Antibody variants against a GIY-YIG domain-containing protein

The target was a bacterial GIY-YIG domain-containing protein: MPRPVIEHCWVYIITNEHHSVLYTGVTSDLPGRVWQHRSGDGSAFTRRYNATRLVYFEQGGNMLAMIAREKQIKSGSRAKKVRLIEGFNPEWKDLCDEIL

The starting antibody Fv, numbered sequentially along each chain (H: heavy, L: light, target residues unprefixed), was: VH: QVQLVESGGGVVRPGRSLRLSCAASGFPFDLHSMNWVRQAPGKGLEWVAYISGGSVEIYYRDSVKGRFTISRDDSKNTLYLQMNSLRTEDTAVYYCARGYYDKKSRGRFTFAMDVWGLGTTVTVSS VL: DIVMTQSPLSLSVTPGEPASISCRSSQSVVDSFGISYLDWYLQKPGHSPQLLIYLASNRFSGVPDRFSGSGSGTEYTLKISRVEAEDVGVYYCMQSRQVPLTFGQGTKLEIK

Predicted starting complex, target first:
């Protein structure tokens, strides 16, 4: 394996206003991807549920690892996702301003 | 309160094995990457190994590859270092260190280590 | 491996006077977005290390504002505007641009 450098890749969770749905994604461009979700161009799921609030993200240095991390989080229970969010962002603030 | 407590150090002869543990408390352990860093007597700091949350990224310094295994059990809030084929050069205080994670830096991932344990001493001598 | 070279290796400072420690990397520790992956730690006598500065210039929570970090590329500096007795110990820079993570050899700060 070549020596790793930090690649700008993220796993993130977005939610709707009432926190009733949680969408997990992975991207190399977190600001751009969040904007896509807010404009309705992100996914059928997030468009259907108006999921536009960024409530969790983590960065990794390797895209293959972050894809694996995204699968771990996505396949986990809602309770698991809630524990990640509340450990990172206990007030469930919309974090979009912190990534612009 | 955030705390890391290492254990499992001791005095062993070359070629033997030890398993270090680091018990974490006071924070959501599974959110944080974790590191082992060692310090030989009278010497500087030397990074040993890294493991991400979810155990999806693991790195070692070359001198320990194939001999040491970093792992974590998120259900027990515990980090481990399995050290096999120990050499006299592995003699050091071993620190458990938590990876820093700051949402205010636009999620920029650093390997900076914000919380350190008190260390556990490993002595490898014949 | 990226070699980190600190200068000076020791210094003795009169209380209330400034101190400056430099750290040079054998290659750039800056990414394409201009982020410098360079951190500073202090190890006080008999203690484990503590984080002072991350990403070259950000003070970690609880670190006094007399500590500041600067630099870019391969050249980085930690400054203490007015040294106090509690600042005694060994200072380490560390790069996290590339695995393996590597520390400088340390700079021992003493009060005279």
């Amino acid at each position: 394996m070549p020596r790793p450098v930090i690649e700008h890749c993220w796993v993130y969770i977005i939610t709707n206003e009432h926190h009733s749905v949680l969408y997990t994604g992975v991207t190399s461009d977190l600001p751009g991807r969040v904007w896509q979700h807010r404009s309705g161009d992100g996914s059928a799921f997030t468009r259907r549920y108006n999921a536009t609030r960024l409530v969790y993200f983590e960065q990794g240095g390797n895209m293959l690892a972050m894809i694996a991390r995204e699968k771990q989080i996505k396949s986990g229970s809602r309770a698991k996702k809630v524990r990640l969010i509340e450990g990172f962002n206990p007030e469930w603030k919309d974090l979009c301003d912190e990534i612009l | 309160q955030v705390q890391l407590v290492e254990s499992g150090g001791g005095v062993v002869r070359p070629g033997r094995s030890l398993r270090l543990s680091c018990a974490a408390s006071g924070f959501p352990f599974d959110l944080h990457s974790m590191n082992w860093v060692r310090q030989a007597p009278g010497k500087g700091l030397e990074w040993v190994a890294y493991i991400s949350g979810g155990s999806v990224e693991i790195y070692y310094r070359d001198s320990v590859k194939g001999r040491f295994t970093i792992s974590r059990d998120d259900s027990k809030n515990t980090l481990y270092l399995q050290m096999n084929s120990l050499r006299t050069e592995d003699t050091a205080v071993y620190y458990c260190a938590r990876g820093y994670y700051d949402k205010k830096s636009r999620g920029r991932f650093t390997f900076a280590m914000d919380v350190w344990g008190l260390g556990t001493t490993v002595t490898v001598s014949s | 491996d990226i070699v980190m070279t600190q200068s000076p290796l020791s210094l003795s400072v009169t209380p209330g006077e400034p101190a400056s420690i430099s750290c040079r990397s054998s290659q750039s520790v800056v990414d394409s977005f201009g982020i410098s992956y360079l951190d500073w730690y202090l190890q006080k006598p008999g203690h484990s290390p503590q984080l002072l500065i991350y990403l070259a210039s950000n003070r970690f929570s609880g670190v006094p504002d007399r500590f500041s970090g600067s630099g870019s590329g391969t050249e980085y500096t930690l400054k203490i505007s007015r040294v106090e007795a509690e600042d005694v110990g060994v200072y380490y820079c560390m790069q996290s641009r590339q695995v393996p993570l590597t520390f400088g050899q340390g700079t021992k700060l003493e009060i005279k």

Every structure and binding outcome here was predicted, and none was tested by experiment.

We begin in CDR-H3, with F to W at position H:109. The phenylalanine lay against Q59 and hydrogen-bonded to it through the backbone. Per the model, binding moved neither up nor down, so the start remained the current lead. Tryptophan kept both interactions and also reached I6, G60 and G61, but the extra surface apparently added little.

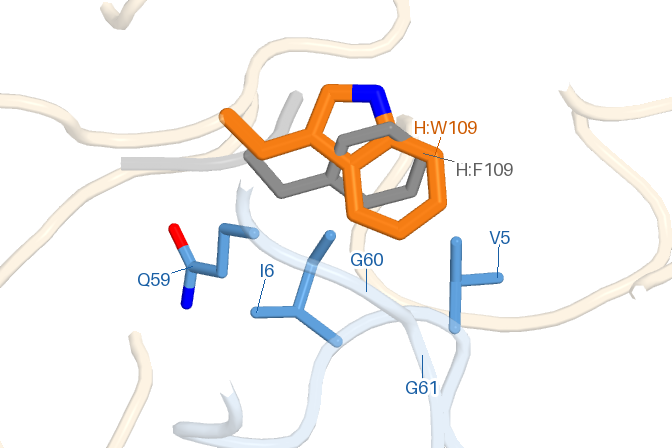
F to W at position H:109, with the old side chain gray, the new one orange, and target residues V5, I6, Q59, G60 and G61 blue. These views use one predicted model apiece and draw its polar contacts as dashes; the discussion ignores those that don't recur across predictions.

In the same loop came K to V at position H:103. The lysine rested on F88 and hydrogen-bonded to its backbone. The modelled complex appeared about as stable as the current lead, which was kept. Valine still touched F88 without the bond, suggesting that the bond was dispensable.

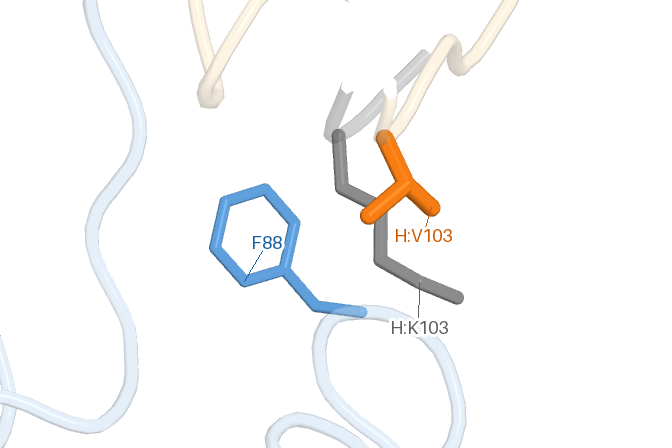
K to V at position H:103 beside F88, with the old binder laid onto the new pose.

Over in CDR-L1, D to R at position L:31 replaced an aspartate that hydrogen-bonded to the target's H8. This variant was predicted to bind less tightly and was set aside. The arginine could not be placed reliably, so the cause was uncertain, though a long, positive side chain may have been a poor substitute for a short hydrogen-bond acceptor.

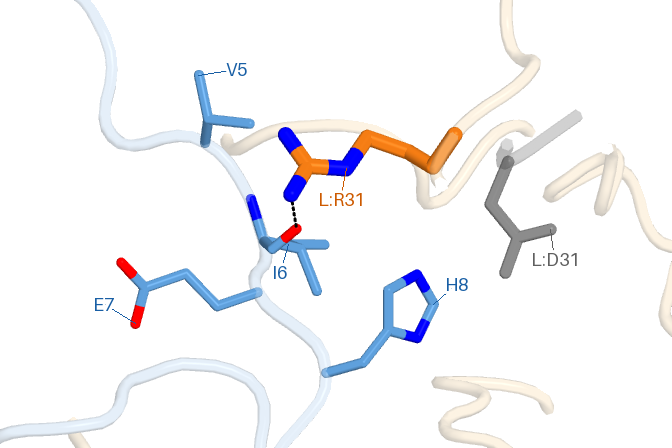
D to R at position L:31, with V5, I6, E7 and H8.

Next was G to L at position H:53, in CDR-H2, where the glycine only grazed R69. In the predictions, this variant outperformed the current lead and took its place. Leucine settled against E58, and H:Y101 gained contact with F57. The side chain probably filled space that glycine had left empty, since even a glutamate offers carbon atoms to pack against.

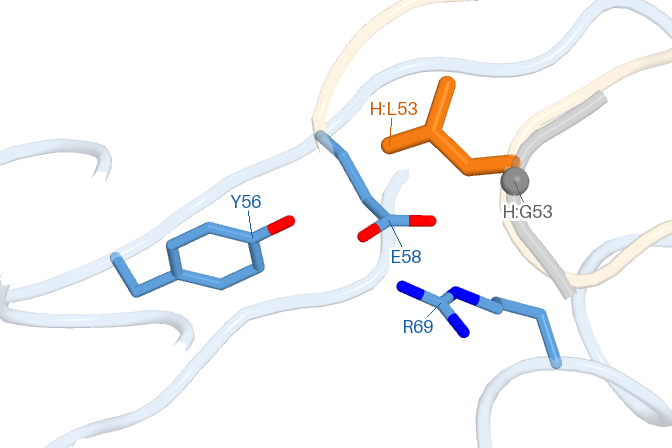
G to L at position H:53, with Y56, E58 and R69.

One residue along came G to E at position H:54. This glycine's backbone hydrogen-bonded to Q72. Computed binding moved sharply downward, and glycine stayed. The glutamate formed a salt bridge with R69, but the Q72 bond disappeared, as did the contacts of H:L31 with Y56, H:V56 with A68 and L:Y37 with I6. Making room for a side chain may have shifted the interface, at a cost that the new contacts could not repay.

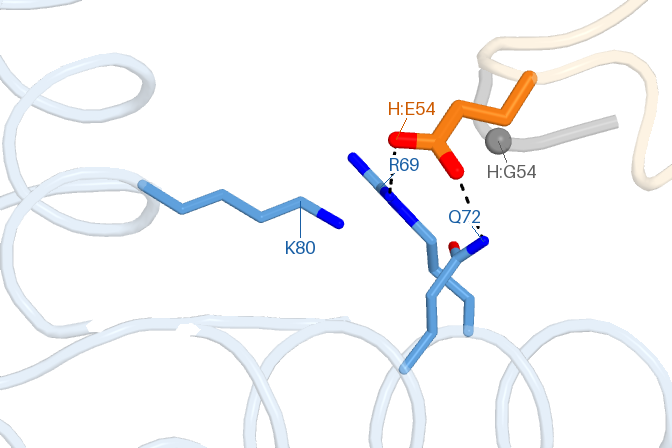
G to E at position H:54, with R69, Q72 and K80.

The next variant paired E to D at position H:57, in CDR-H2, with V to I at position L:99, in CDR-L3. The glutamate touched G61 and A65 and bonded to the G61 backbone, while the valine lay against P4 with a backbone-to-backbone bond. Predicted stability was about that of the current lead, and neither mutation was kept. Aspartate retained only A65, isoleucine behaved like valine, and H:D62 gained a salt bridge with R3. Small gains and losses may have cancelled.

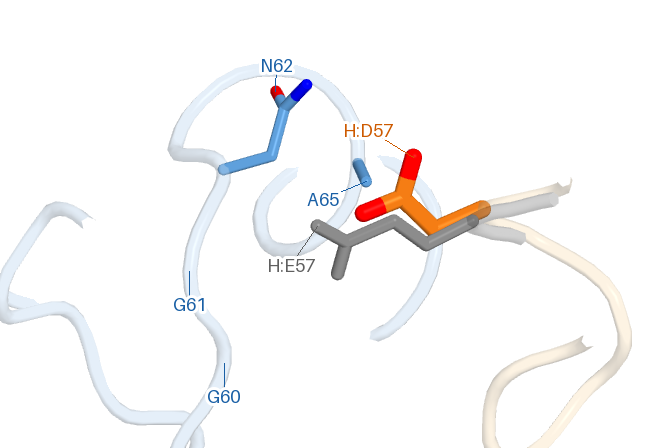
E to D at position H:57, with G60, G61, N62 and A65.

Also in CDR-L3, R to L at position L:97 replaced an arginine that merely brushed P4, V5 and I6. The variant was expected to bind about as tightly as the current lead and was not adopted. Leucine just skimmed V5 and I6, and L:D31 lost its bond to H8. Neither side chain at L:97 seemed to contribute much.

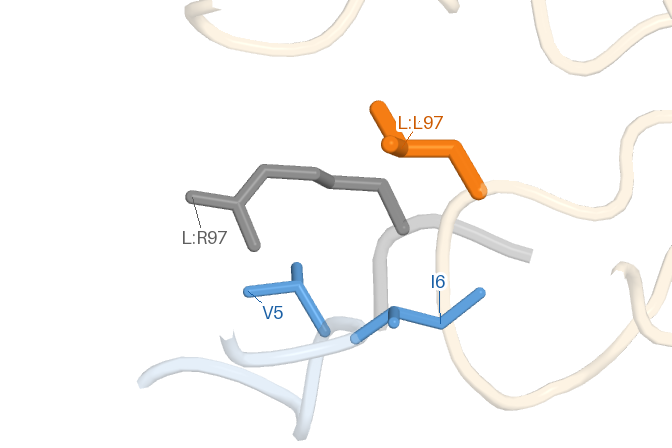
R to L at position L:97, with V5 and I6.

Back in CDR-H2, V to A at position H:56 shortened a residue nestled against A65, A68 and R69 on a target helix. It underperformed the current lead in the model, so valine stayed. Alanine reached only R69. Valine's two methyl groups probably mattered because they covered the small, nonpolar patch made by the target's alanines.

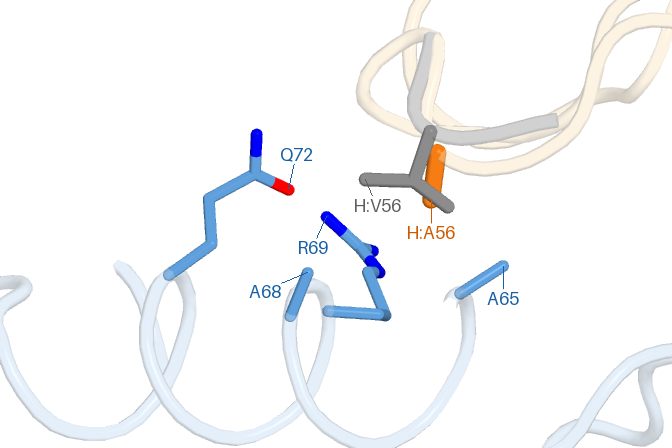
V to A at position H:56, with A65, A68, R69 and Q72.

Then came G to P at position H:107, a CDR-H3 glycine in faint contact with W10, F57 and Q59. Predicted binding held roughly level, and the current lead stood. Proline grazed only Q59. H:F109 lost its bond to Q59, while L:R97 and L:V99 gained backbone bonds with V5 and R3, respectively. A stiffer loop seemed to redistribute contacts without net benefit.

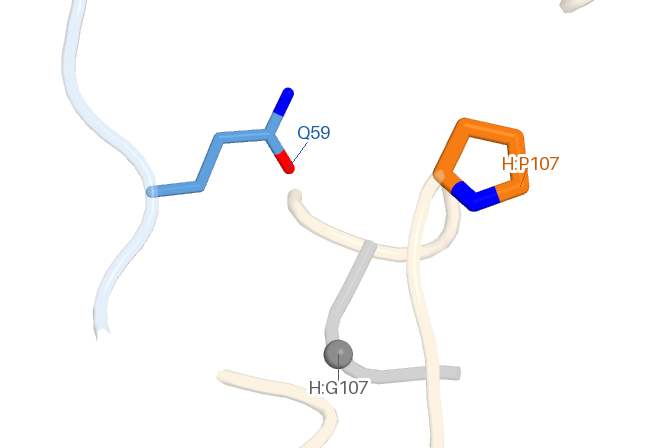
G to P at position H:107 beside Q59, with the old binder laid onto the new pose.

Further along that loop, F to Q at position H:111 replaced a ring that leaned on I6. The computed complex appeared more stable, and this variant became the current lead. Glutamine touched both V5 and I6. Elsewhere, H:P28 met G87, and H:F109 left I6 and G60 for F57, which H:Y101 no longer packed against. A slimmer, flexible side chain may have let the surfaces settle together better, although no single contact explained the gain.

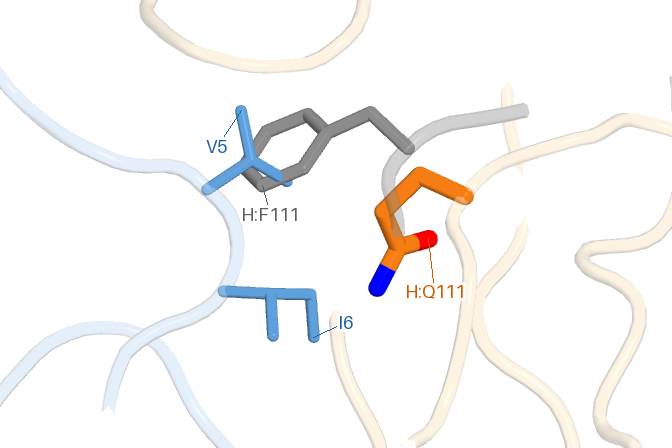
F to Q at position H:111, with V5 and I6.

Returning to CDR-L3, we had V to Q at position L:99. By now the valine lay against R3 and shared a backbone-to-backbone bond with it. The variant was predicted to bind about as tightly as the current lead, and valine was retained. Glutamine preserved both interactions, as one might expect where the main chain does much of the work.

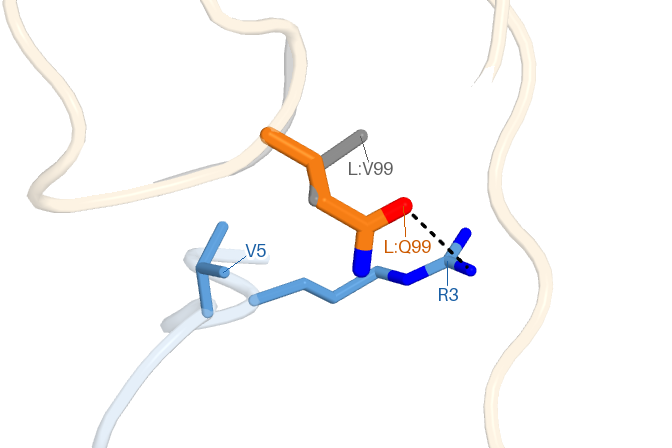
V to Q at position L:99, with R3 and V5.

In CDR-L1, F to N at position L:33 replaced a ring resting on H8. In predicted binding it matched the current lead, and it was not carried forward. Asparagine stayed against H8 and added a hydrogen bond, which perhaps made up for the smaller surface.

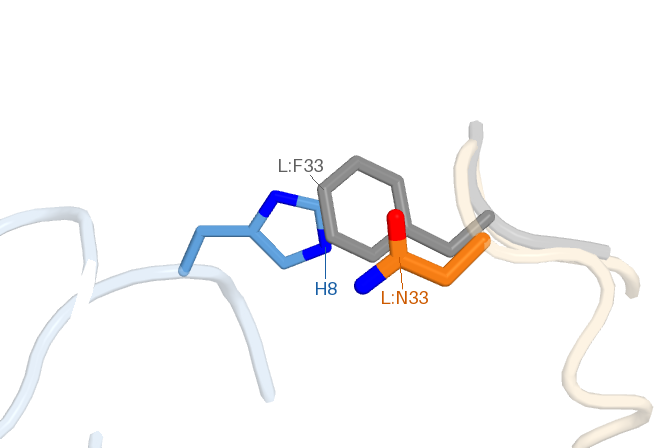
F to N at position L:33, with the target's H8.

Next came F to Y at position H:109. At this stage the phenylalanine touched F57, E58, Q59 and F88, with its backbone bonded to Q59. Modelled binding hardly moved, so phenylalanine stayed. Tyrosine bonded to the F57 backbone but gave up F88 and the Q59 bond. All three aromatic residues tried here lay against Q59, which may have been the main requirement.

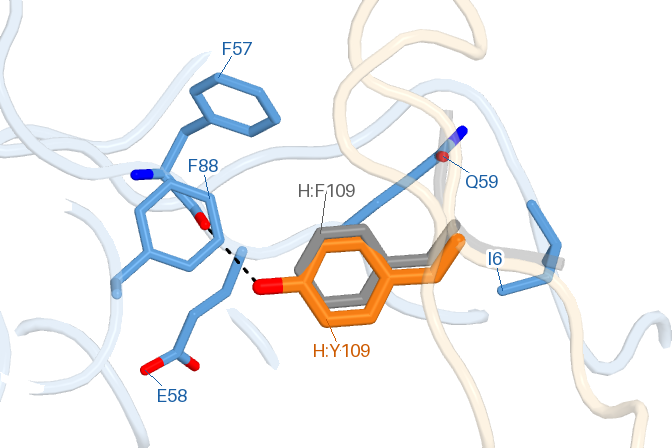
F to Y at position H:109, with I6, F57, E58, Q59 and F88.

Another variant combined V to L at position H:56 with S to T at position L:96, in CDR-L3. The valine covered A65, A68 and R69, while the serine scarcely reached V5. The predicted complex appeared less stable than the current lead, and both mutations were dropped. Leucine traded A65 for Q72, and threonine remained at the fringe of V5. Given the alanine result, a preference for valine's size seemed plausible, but the two mutations were not tested separately.

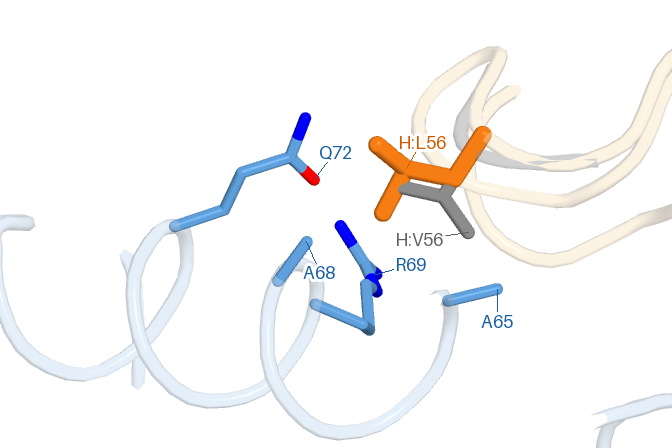
V to L at position H:56, with A65, A68, R69 and Q72.

Nearby in CDR-H2, L to Y at position H:53 replaced the leucine lying against E58. In the predictions it fell far short of the current lead, so leucine remained. Tyrosine kept the E58 contact and even bonded to the Q59 backbone, so the contacts did not explain the loss. Possibly the space suited a medium side chain but not a long, rigid ring.

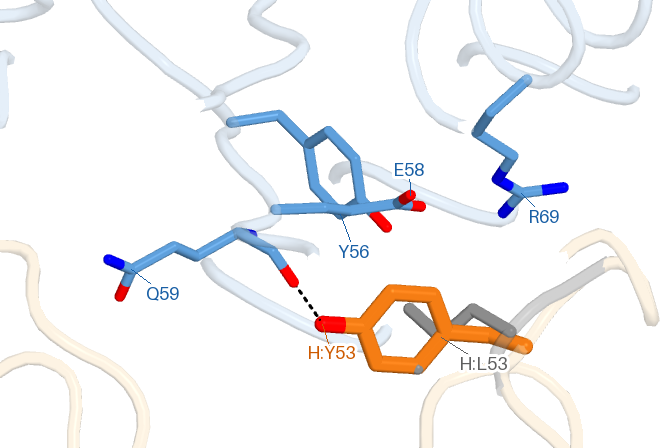
L to Y at position H:53, with Y56, E58, Q59 and R69.

Then S to R at position H:105, in CDR-H3, came together with Y to R at position L:37, in CDR-L1. The serine had no lasting contact with the target, and the tyrosine touched I6. This variant was predicted to bind more tightly and became the current lead. H:R105 found no steady partner either, and L:R37 still lay against I6. L:S32 gained a hydrogen bond to E7 and L:F33 spread onto E7 and W10, while H:P28 left G87 and H:G107 and H:F109 lost backbone bonds. A reseated CDR-L1, or added positive charge near acidic target residues, may have helped, but neither mutation could be credited alone.

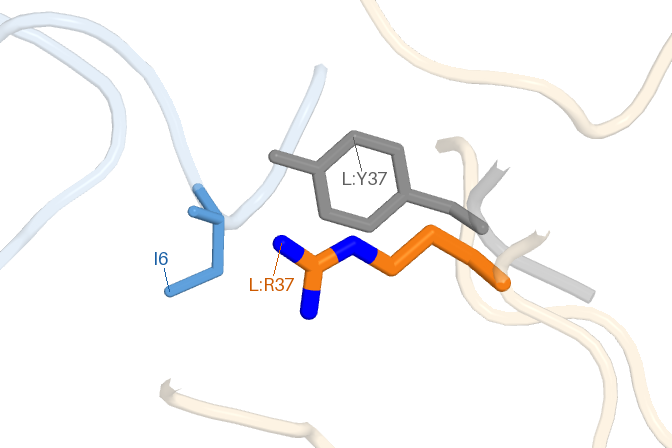
Y to R at position L:37, with I6.

That variant was the best overall, with a confidently modelled interface and far better predicted binding than the start. It carried H:L53, H:R105, H:Q111 and L:R37: VH: QVQLVESGGGVVRPGRSLRLSCAASGFPFDLHSMNWVRQAPGKGLEWVAYISLGSVEIYYRDSVKGRFTISRDDSKNTLYLQMNSLRTEDTAVYYCARGYYDKKRRGRFTQAMDVWGLGTTVTVSS VL: DIVMTQSPLSLSVTPGEPASISCRSSQSVVDSFGISRLDWYLQKPGHSPQLLIYLASNRFSGVPDRFSGSGSGTEYTLKISRVEAEDVGVYYCMQSRQVPLTFGQGTKLEIK

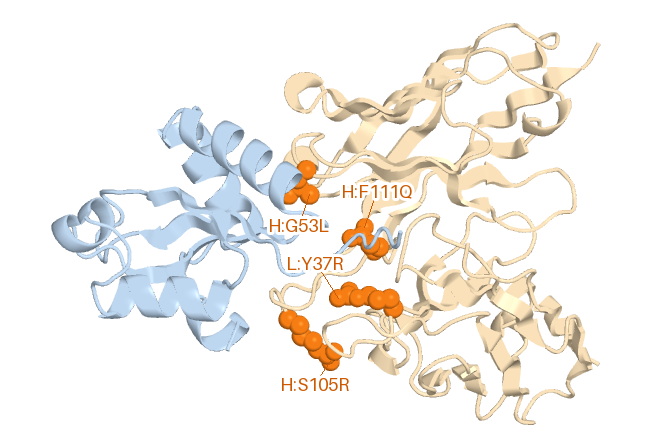
The whole final complex, with the target pale blue, the binder pale orange, and side chains that differ from the start as orange spheres.

So what did this target want from a binder? In the final model, H:L31, H:Y101 and H:R106 gathered around F88, while H:D30 and H:R106 formed salt bridges with R83 and E98, and H:E57 bonded to G61 and N62. Along the strand from F57 to Q59, the predictions favored a medium aliphatic residue at H:53 and accepted each aromatic tried at H:109. Against the neighboring helix, they favored glycine at H:54 and valine at H:56. Around V5 to H8, they favored glutamine over phenylalanine at H:111, aspartate over arginine at L:31, and arginine at L:37 when paired with arginine at H:105. The backbone contact at L:99 tolerated different side chains.

The predictions argued against glutamate at H:54, tyrosine at H:53, arginine at L:31, and shrinking or possibly enlarging H:56. Above all, they seemed to favor a close fit in CDR-H2 over an extra salt bridge or hydrogen bond.